# Mutating a minibinder against RuvC

The target was the bacterial crossover junction endodeoxyribonuclease RuvC: MRILGIDPGLAIVGWAIVDFDKDLNPTPVDYGAIITDKELNISTRLKEIYEDMHEIVEKFEPEACGVETLLFYNNAKTAISVGEARGVVLLVLEEYGLPIHDFTPLQVKDAVTGYGKADKKQVQENVKRFCNLESIPKPDDAADALAVAIATSRLV

The starting binder was a 79-residue miniprotein: SEEEKVAAKALVAVDNADTPEKREKAVELFNELLKLVRKSGDKGLIKKGMALIEYLQSKYGHYGQAEMVKWKLRRLYNQ

Computed backbone of the complex, before any changes:
Amino acid sequence: MRILGIDPGLAIVGWAIVDFDKDLNPTPVDYGAIITDKELNISTRLKEIYEDMHEIVEKFEPEACGVETLLFYNNAKTAISVGEARGVVLLVLEEYGLPIHDFTPLQVKDAVTGYGKADKKQVQENVKRFCNLESIPKPDDAADALAVAIATSRLV
Amino acid sequence: SEEEKVAAKALVAVDNADTPEKREKAVELFNELLKLVRKSGDKGLIKKGMALIEYLQSKYGHYGQAEMVKWKLRRLYNQ
């Protein structure tokens, strides 16, 4: 089963396409990060996310997707911009009729490490190990997206 | 020009990108070139940027972060 994992953000959207066998063993097909130029206005940056998301879905044809949900915290400006980018991601996924699964950061960490309070480095090392990666991806938002795909595999 | 200097650096980086870290540095240069050609609209350098990415991938295999820069260059070229 082919799953798309997404770690949304305005500046960087982490994405990962992972194939899972019957035993839920992951085989990463491809992963990366959509990086938008901060010198562009927000509508142009959102359009780049929209266009890159279309490229990903059309190229890899995933069967389901997982998206990390926003947790509220004190930085309202960051929360708004992440929400805007996440909205564009969700719109594209809906246009292709993909099943969408939401995860909190805690749910993702628990799925990957068995410990919802795991630190970022623990999650990344487990992703590297499970996916047999040569190195932790740079930018590491792609590793976060791989983690979301793994979490999604536990629900489908 | 600055664009041509960045393209030349990217070619050298691709020739020497035998580790993941060096491939990441090549992608940083591809993104720098993308920013410059977005402003200039120089279609010759846009095509060169896409060719450099194809060269990286022919040498070291598919690399999703480089492929994404190629998508952006292609969209610019078609404008």

The site combined a strand surface, including target W15 and D30 through I35, with a helix carrying target E48, E51, D52, E55, I56 and K59. The binder faced it mainly with helix 4, where M68 lay against the strands, W71 rested on the target helix, and K72, R74 and R75 paired with acidic side chains.

All structures and effects on binding described here were computed, not measured. Each round mutated the best design so far, called the incumbent.

## Round 1: R to K at position 23, M to V at 68, R to Y at 74

Together, these mutations were predicted to make binding essentially no different. The binder lost salt bridges from R23 to target E134 and from R74 to target E55. V68 still touched target W15 and I34, but no longer G32 or A33. New contacts, including a hydrogen bond from binder Q65 to the target K138 backbone, may have compensated. The starting design remained the incumbent.

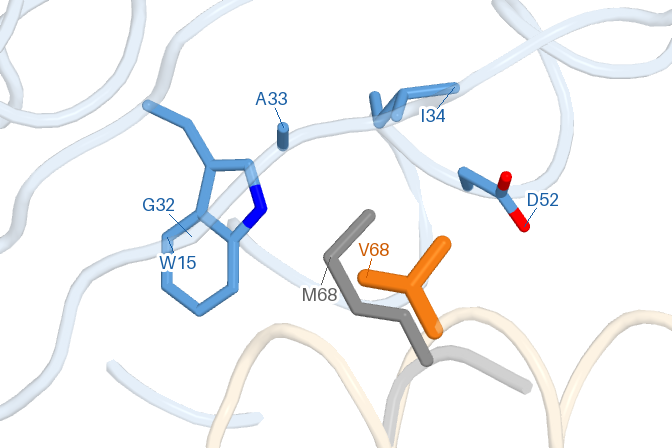
M to V at position 68 near target W15, A33 and I34, with the old side chain gray, the new one orange and target residues blue. The close-ups each come from a single predicted structure, whose polar contacts are dashed; the text goes by what most predictions agree on, which may be fewer bonds.

## Round 2: R to Y at position 75

Of the incumbent and this variant, the better predicted binder was the incumbent, by far. Binder R75 had formed salt bridges with target E51, D52 and E55, which neutral tyrosine cannot do. The variant could not be placed reliably on the target and was dropped.

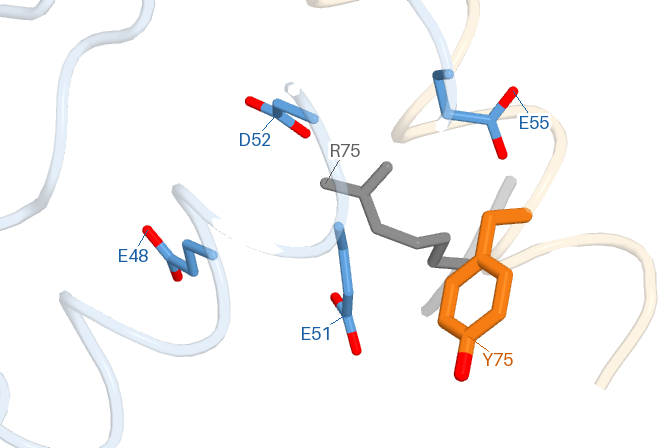
R to Y at position 75, with target E48, E51, D52 and E55.

## Round 3: R to K at position 38, M to L at 68, R to Q at 75

Predicted binding deteriorated sharply, and the variant was discarded. Binder R38 had paired with target E48, M68 had covered the strands, and R75 had engaged three acids. Losing the charge at 75 was a plausible cause, but with three changes and no trustworthy complex, none could be singled out.

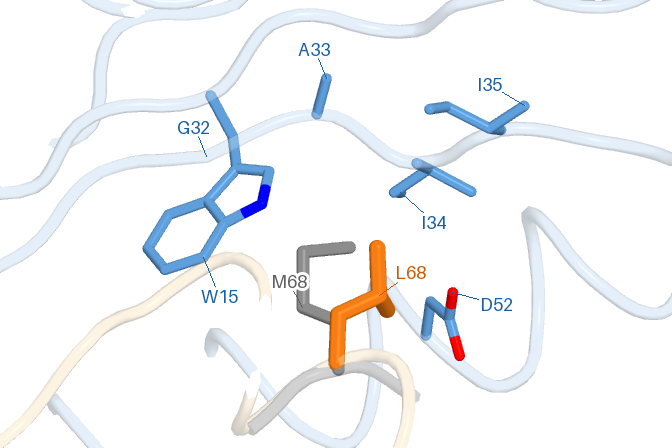
M to L at position 68, overlaid on the earlier pose, with target W15, A33 and I34.

## Round 4: R to E at position 75

Modeling suggested that the binder lost much of its affinity, so the incumbent stayed. No dependable binding arrangement emerged. Glutamate where R75 had sat would face target E51, D52 and E55, presumably turning attraction into repulsion.

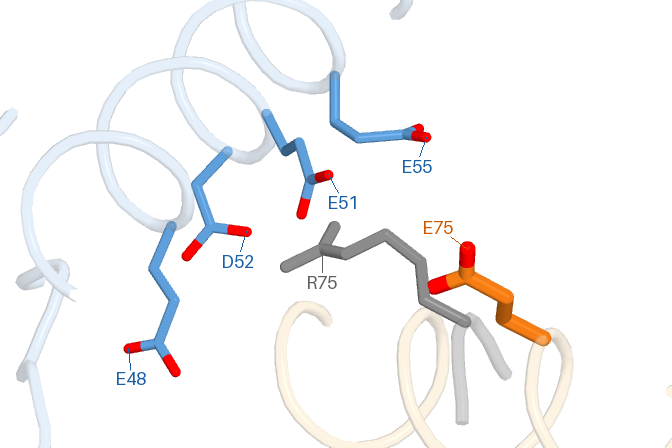
R to E at position 75, with target E48, E51, D52 and E55.

## Round 5: H to N at position 62, M to H at 68, R to E at 75

Carrying these mutations, the design was expected to bind far more weakly, and it was set aside without a convincing pose. Binder H62 had hydrogen-bonded to target D30, and M68 had offered the strands a nonpolar surface. Since glutamate at 75 had been so costly alone, little could be learned about the other two changes.

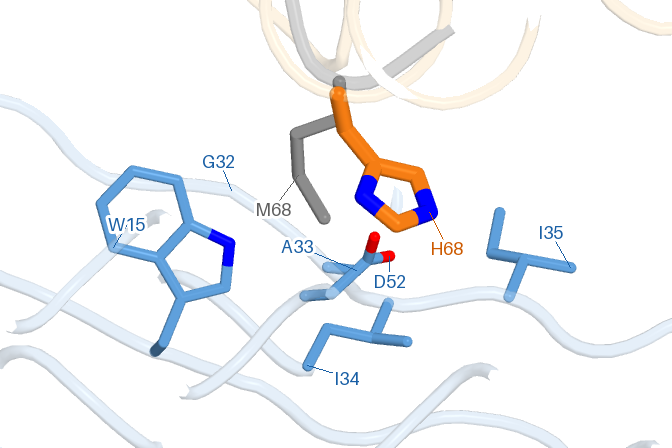
M to H at position 68, overlaid on the earlier pose, with target W15, A33 and I34.

## Round 6: K to F at position 72

The model suggested that this mutation left affinity much lower than before. Binder K72 had formed a salt bridge with target D52, and a bulky, uncharged ring probably suited that acidic spot poorly. The variant's placement was uncertain, and it was not kept.

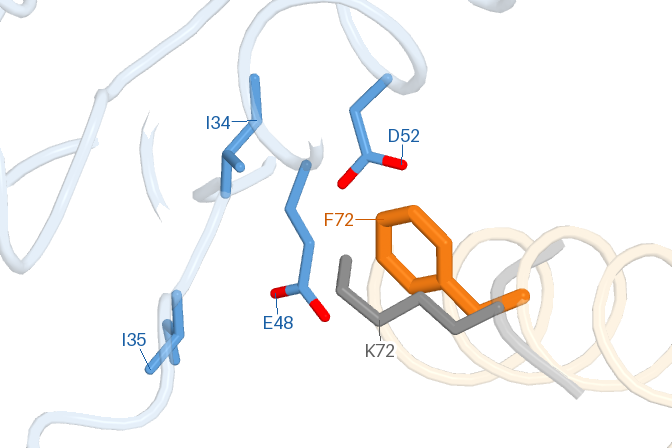
K to F at position 72, overlaid on the earlier pose, with target I35, E48 and D52.

## Round 7: L to K at position 11, M to V at 68, K to R at 72

Adding these mutations was predicted to make binding tighter. Binder R72 preserved the salt bridge to target D52 and added a hydrogen bond to the target I35 backbone, as arginine's broad, branched tip allows. V68 again reached only target W15 and I34, while position 11 made no lasting contact before or after. Arginine was an appealing explanation, but it was not tested alone. All three mutations passed into the new incumbent.

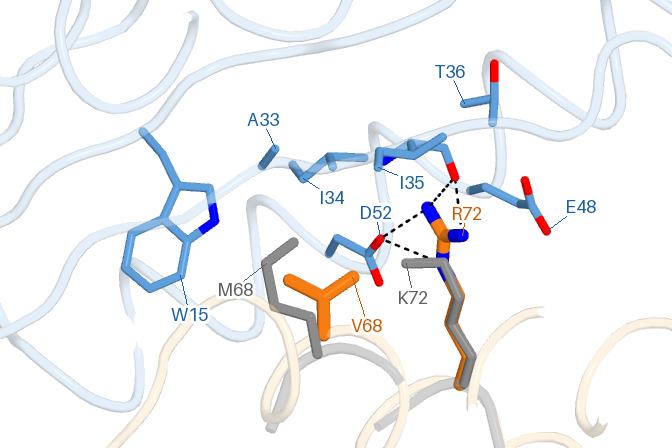
M to V at position 68 and K to R at 72, with target W15, I34, I35 and D52.

## Round 8: G to T at position 64

Between the incumbent and this variant, the model favored the variant, which took its place. Binder G64 had offered only a backbone hydrogen bond to target D30. Threonine, with both a methyl and a hydroxyl group, nestled against target W15, D30 and Y31 and hydrogen-bonded to D30 and the Y31 backbone. Binder R72 also gained a salt bridge with target E48. These additions apparently outweighed the loss of contacts from binder P20, R23 and E24 to target E134 and K138.

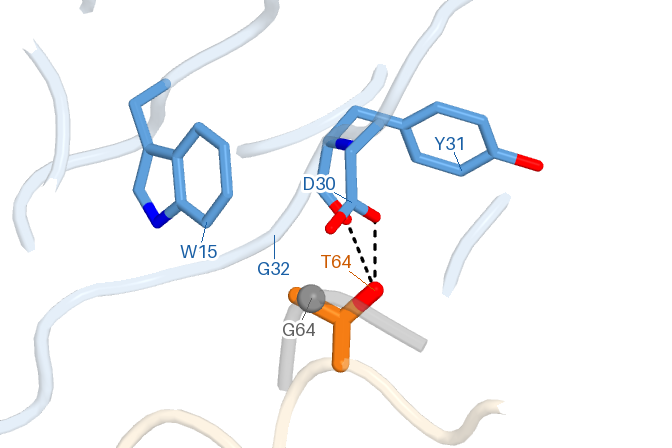
G to T at position 64, with target W15, D30, Y31 and G32.

## Round 9: V to M at position 68

Computed binding improved greatly, and the variant became the incumbent. By this stage binder V68 only grazed target W15, A33 and D52, whereas the longer, flexible methionine settled against W15, A33 and I34. Better filling of this nonpolar patch probably helped. Valine had shown no obvious cost in rounds 1 and 7, so accompanying mutations may have masked it, or methionine may have mattered more beside T64.

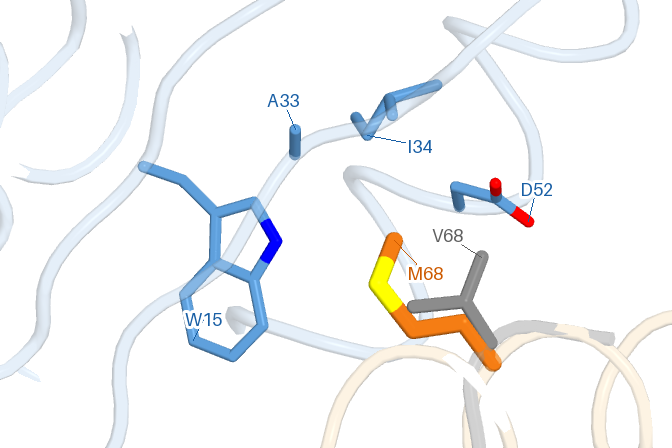
V to M at position 68, with target W15, A33, I34 and D52.

## Round 10: Q to R at position 65

Modeling indicated that the binder lost affinity. Binder Q65 had hydrogen-bonded to the target A33 backbone, but arginine merely brushed target I35, K138 and P139. Binder T64 also lost its hold on target Y31, suggesting that the change unsettled neighboring contacts. Glutamine was retained.

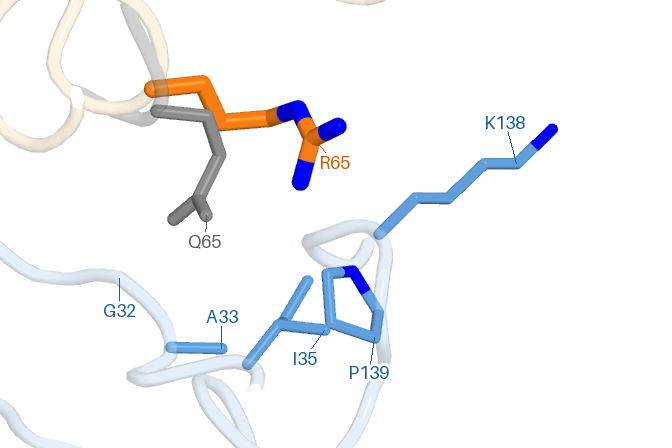
Q to R at position 65, with target A33, I35, K138 and P139.

## Round 11: L to Y at position 45

With this mutation, the design was expected to bind about as well as the incumbent, which stayed. Position 45 lay in binder helix 3, where neither leucine nor tyrosine made persistent contact with the target.

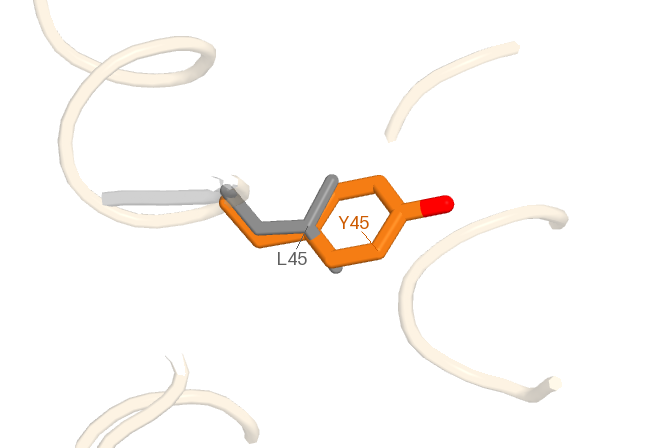
L to Y at position 45, with no target residue near enough to be drawn.

## Round 12: R to Y at position 75

The model put affinity far lower than before, and the mutation was rejected. Unlike in round 2, the complex could be interpreted: binder Y75 lay against target E51 and E55, hydrogen-bonding to E55 and the E51 backbone. These neutral contacts apparently could not replace arginine's salt bridges. Binder T64 also stopped packing against target Y31.

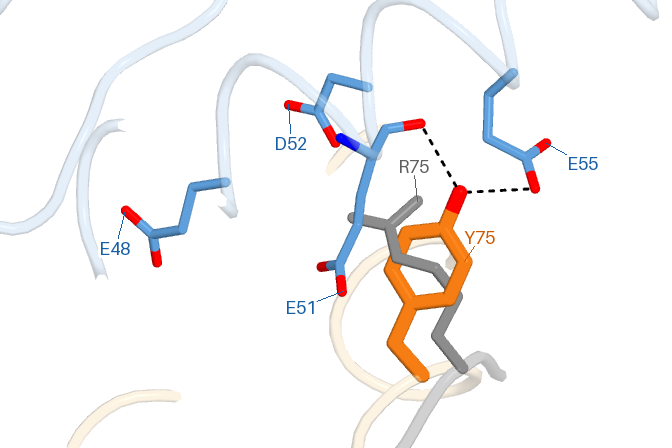
R to Y at position 75, with target E48, E51, D52 and E55.

## Round 13: R to F at position 75

Introducing phenylalanine was predicted to make binding much weaker, so arginine stayed. Binder F75 still leaned on target E51, but the salt bridges to E51, D52 and E55 were gone. Like the other replacements here, it pointed to a need for positive charge.

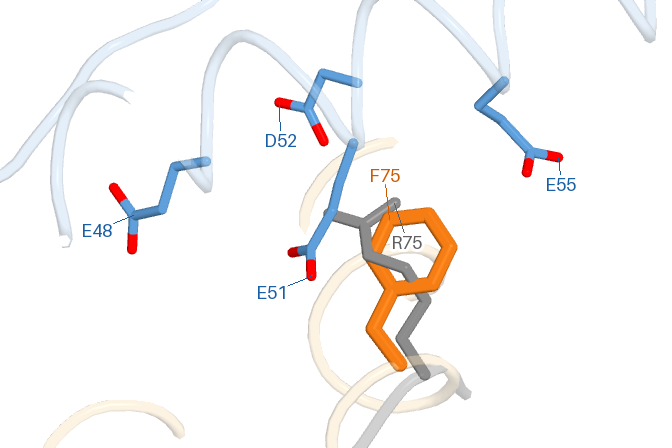
R to F at position 75, with target E48, E51, D52 and E55.

## Round 14: M to Q at position 68

Of the two designs, the stronger predicted binder was the incumbent, which was kept. Binder Q68 touched target W15 and hydrogen-bonded to it and the A33 backbone, but lost methionine's packing against A33 and I34. Binder T64 and Q65 also gave up their bonds to the target Y31 and A33 backbones, though Q65 found another at K138. Nonpolar coverage seemed worth more here than new hydrogen bonds.

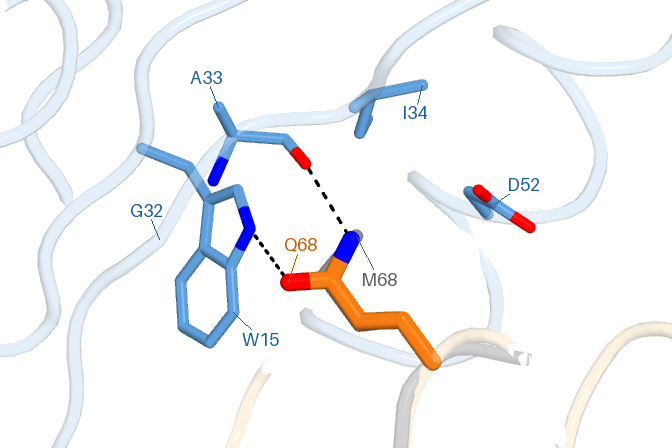
M to Q at position 68, with target W15, A33 and I34.

## Round 15: R to F at position 72

Modeled binding deteriorated steeply, leaving no credible complex, and the variant was dropped. Binder R72 had linked target E48, D52 and the I35 backbone. A phenyl ring could supply neither the charge nor the hydrogen bond.

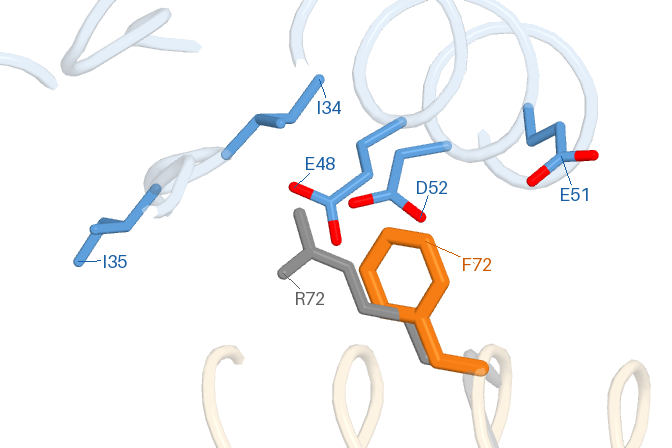
R to F at position 72, overlaid on the earlier pose, with target I35, E48 and D52.

## Round 16: W to R at position 71

Modeling suggested a large loss of affinity, so tryptophan was retained. Binder W71 had rested on target E55 and I56. Arginine instead formed salt bridges with target D52 and E55, but the binder shifted, breaking contacts from its H62 and T64 to target D30. Despite further new salt bridges elsewhere, extra charge seemed a poor substitute for the broad ring that had helped seat the helix.

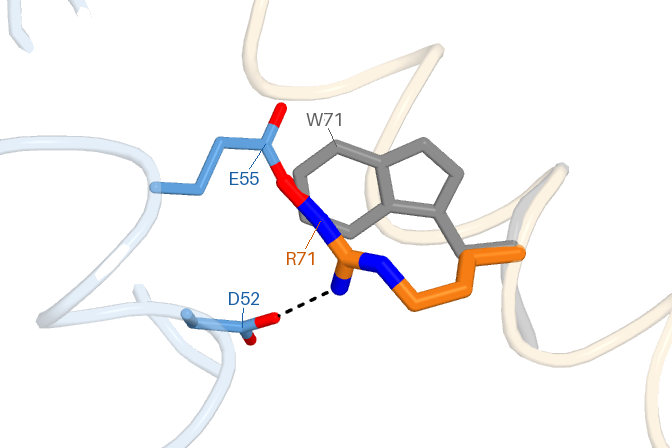
W to R at position 71, with the old binder overlaid on the new pose, beside target D52 and E55.

## Round 17: R to Y at position 72

Carrying tyrosine, the design was expected to be a far weaker binder, and it was discarded with its pose unresolved. A hydroxyl can donate a hydrogen bond, but it could not reproduce binder R72's salt bridges to target E48 and D52.

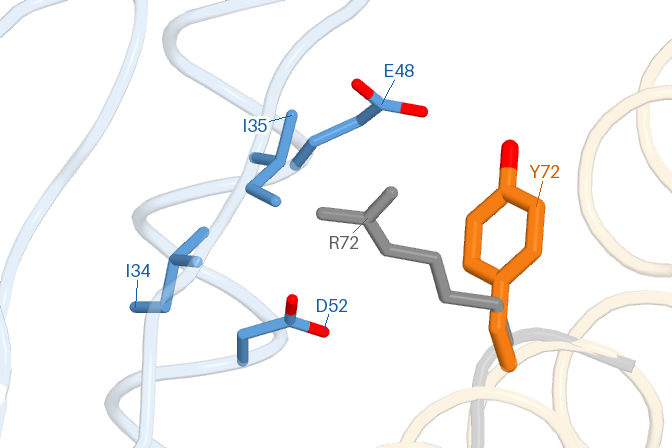
R to Y at position 72, overlaid on the earlier pose, with target I35, E48 and D52.

## Round 18: R to E at position 75

The model again left affinity far below the incumbent's, with no reliable pose, and the mutation was not kept. The changes adopted since round 4 apparently could not offset placing an acid opposite target E51, D52 and E55.

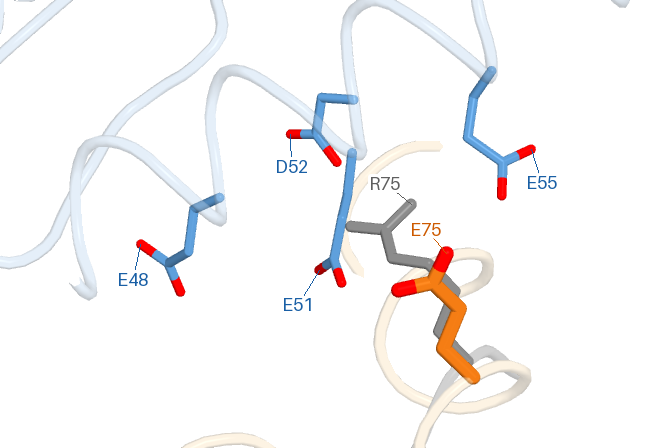
R to E at position 75, with target E48, E51, D52 and E55.

## The final design

The best design overall came from round 9: SEEEKVAAKAKVAVDNADTPEKREKAVELFNELLKLVRKSGDKGLIKKGMALIEYLQSKYGHYTQAEMVKWRLRRLYNQ

It differed from the start by L to K at position 11, G to T at 64 and K to R at 72, with methionine restored at 68. It was predicted to bind far better than the start, through a confidently modeled interface.

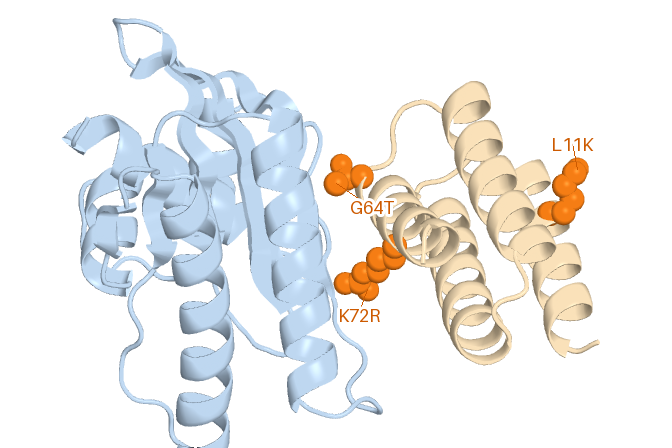
The final complex, with the target pale blue, the binder pale orange and side chains that differ from the start as orange spheres.

## What this target wants from a binder

The predictions favored an interface carried by binder helix 4. Facing the target's acidic helix, they favored positive side chains: arginine at 75 for E51, D52 and E55, and arginine at 72, where lysine was also workable, for E48, D52 and the I35 backbone. Alongside these, tryptophan at 71 covered target E55 and I56.

Facing the strands, they favored threonine at 64 against target W15, D30 and Y31, glutamine at 65 for the A33 backbone, and long, nonpolar methionine at 68 over W15, A33 and I34. Binder R38, H62, E67 and R74 added polar contacts around this core, though none was tested alone.

The predictions argued against aromatic rings at 72 or 75, an acid at 75, and a short or polar side chain at 68. They also disfavored arginine at 65 or 71, so even on this acidic site, positive charge needed to be in the right place.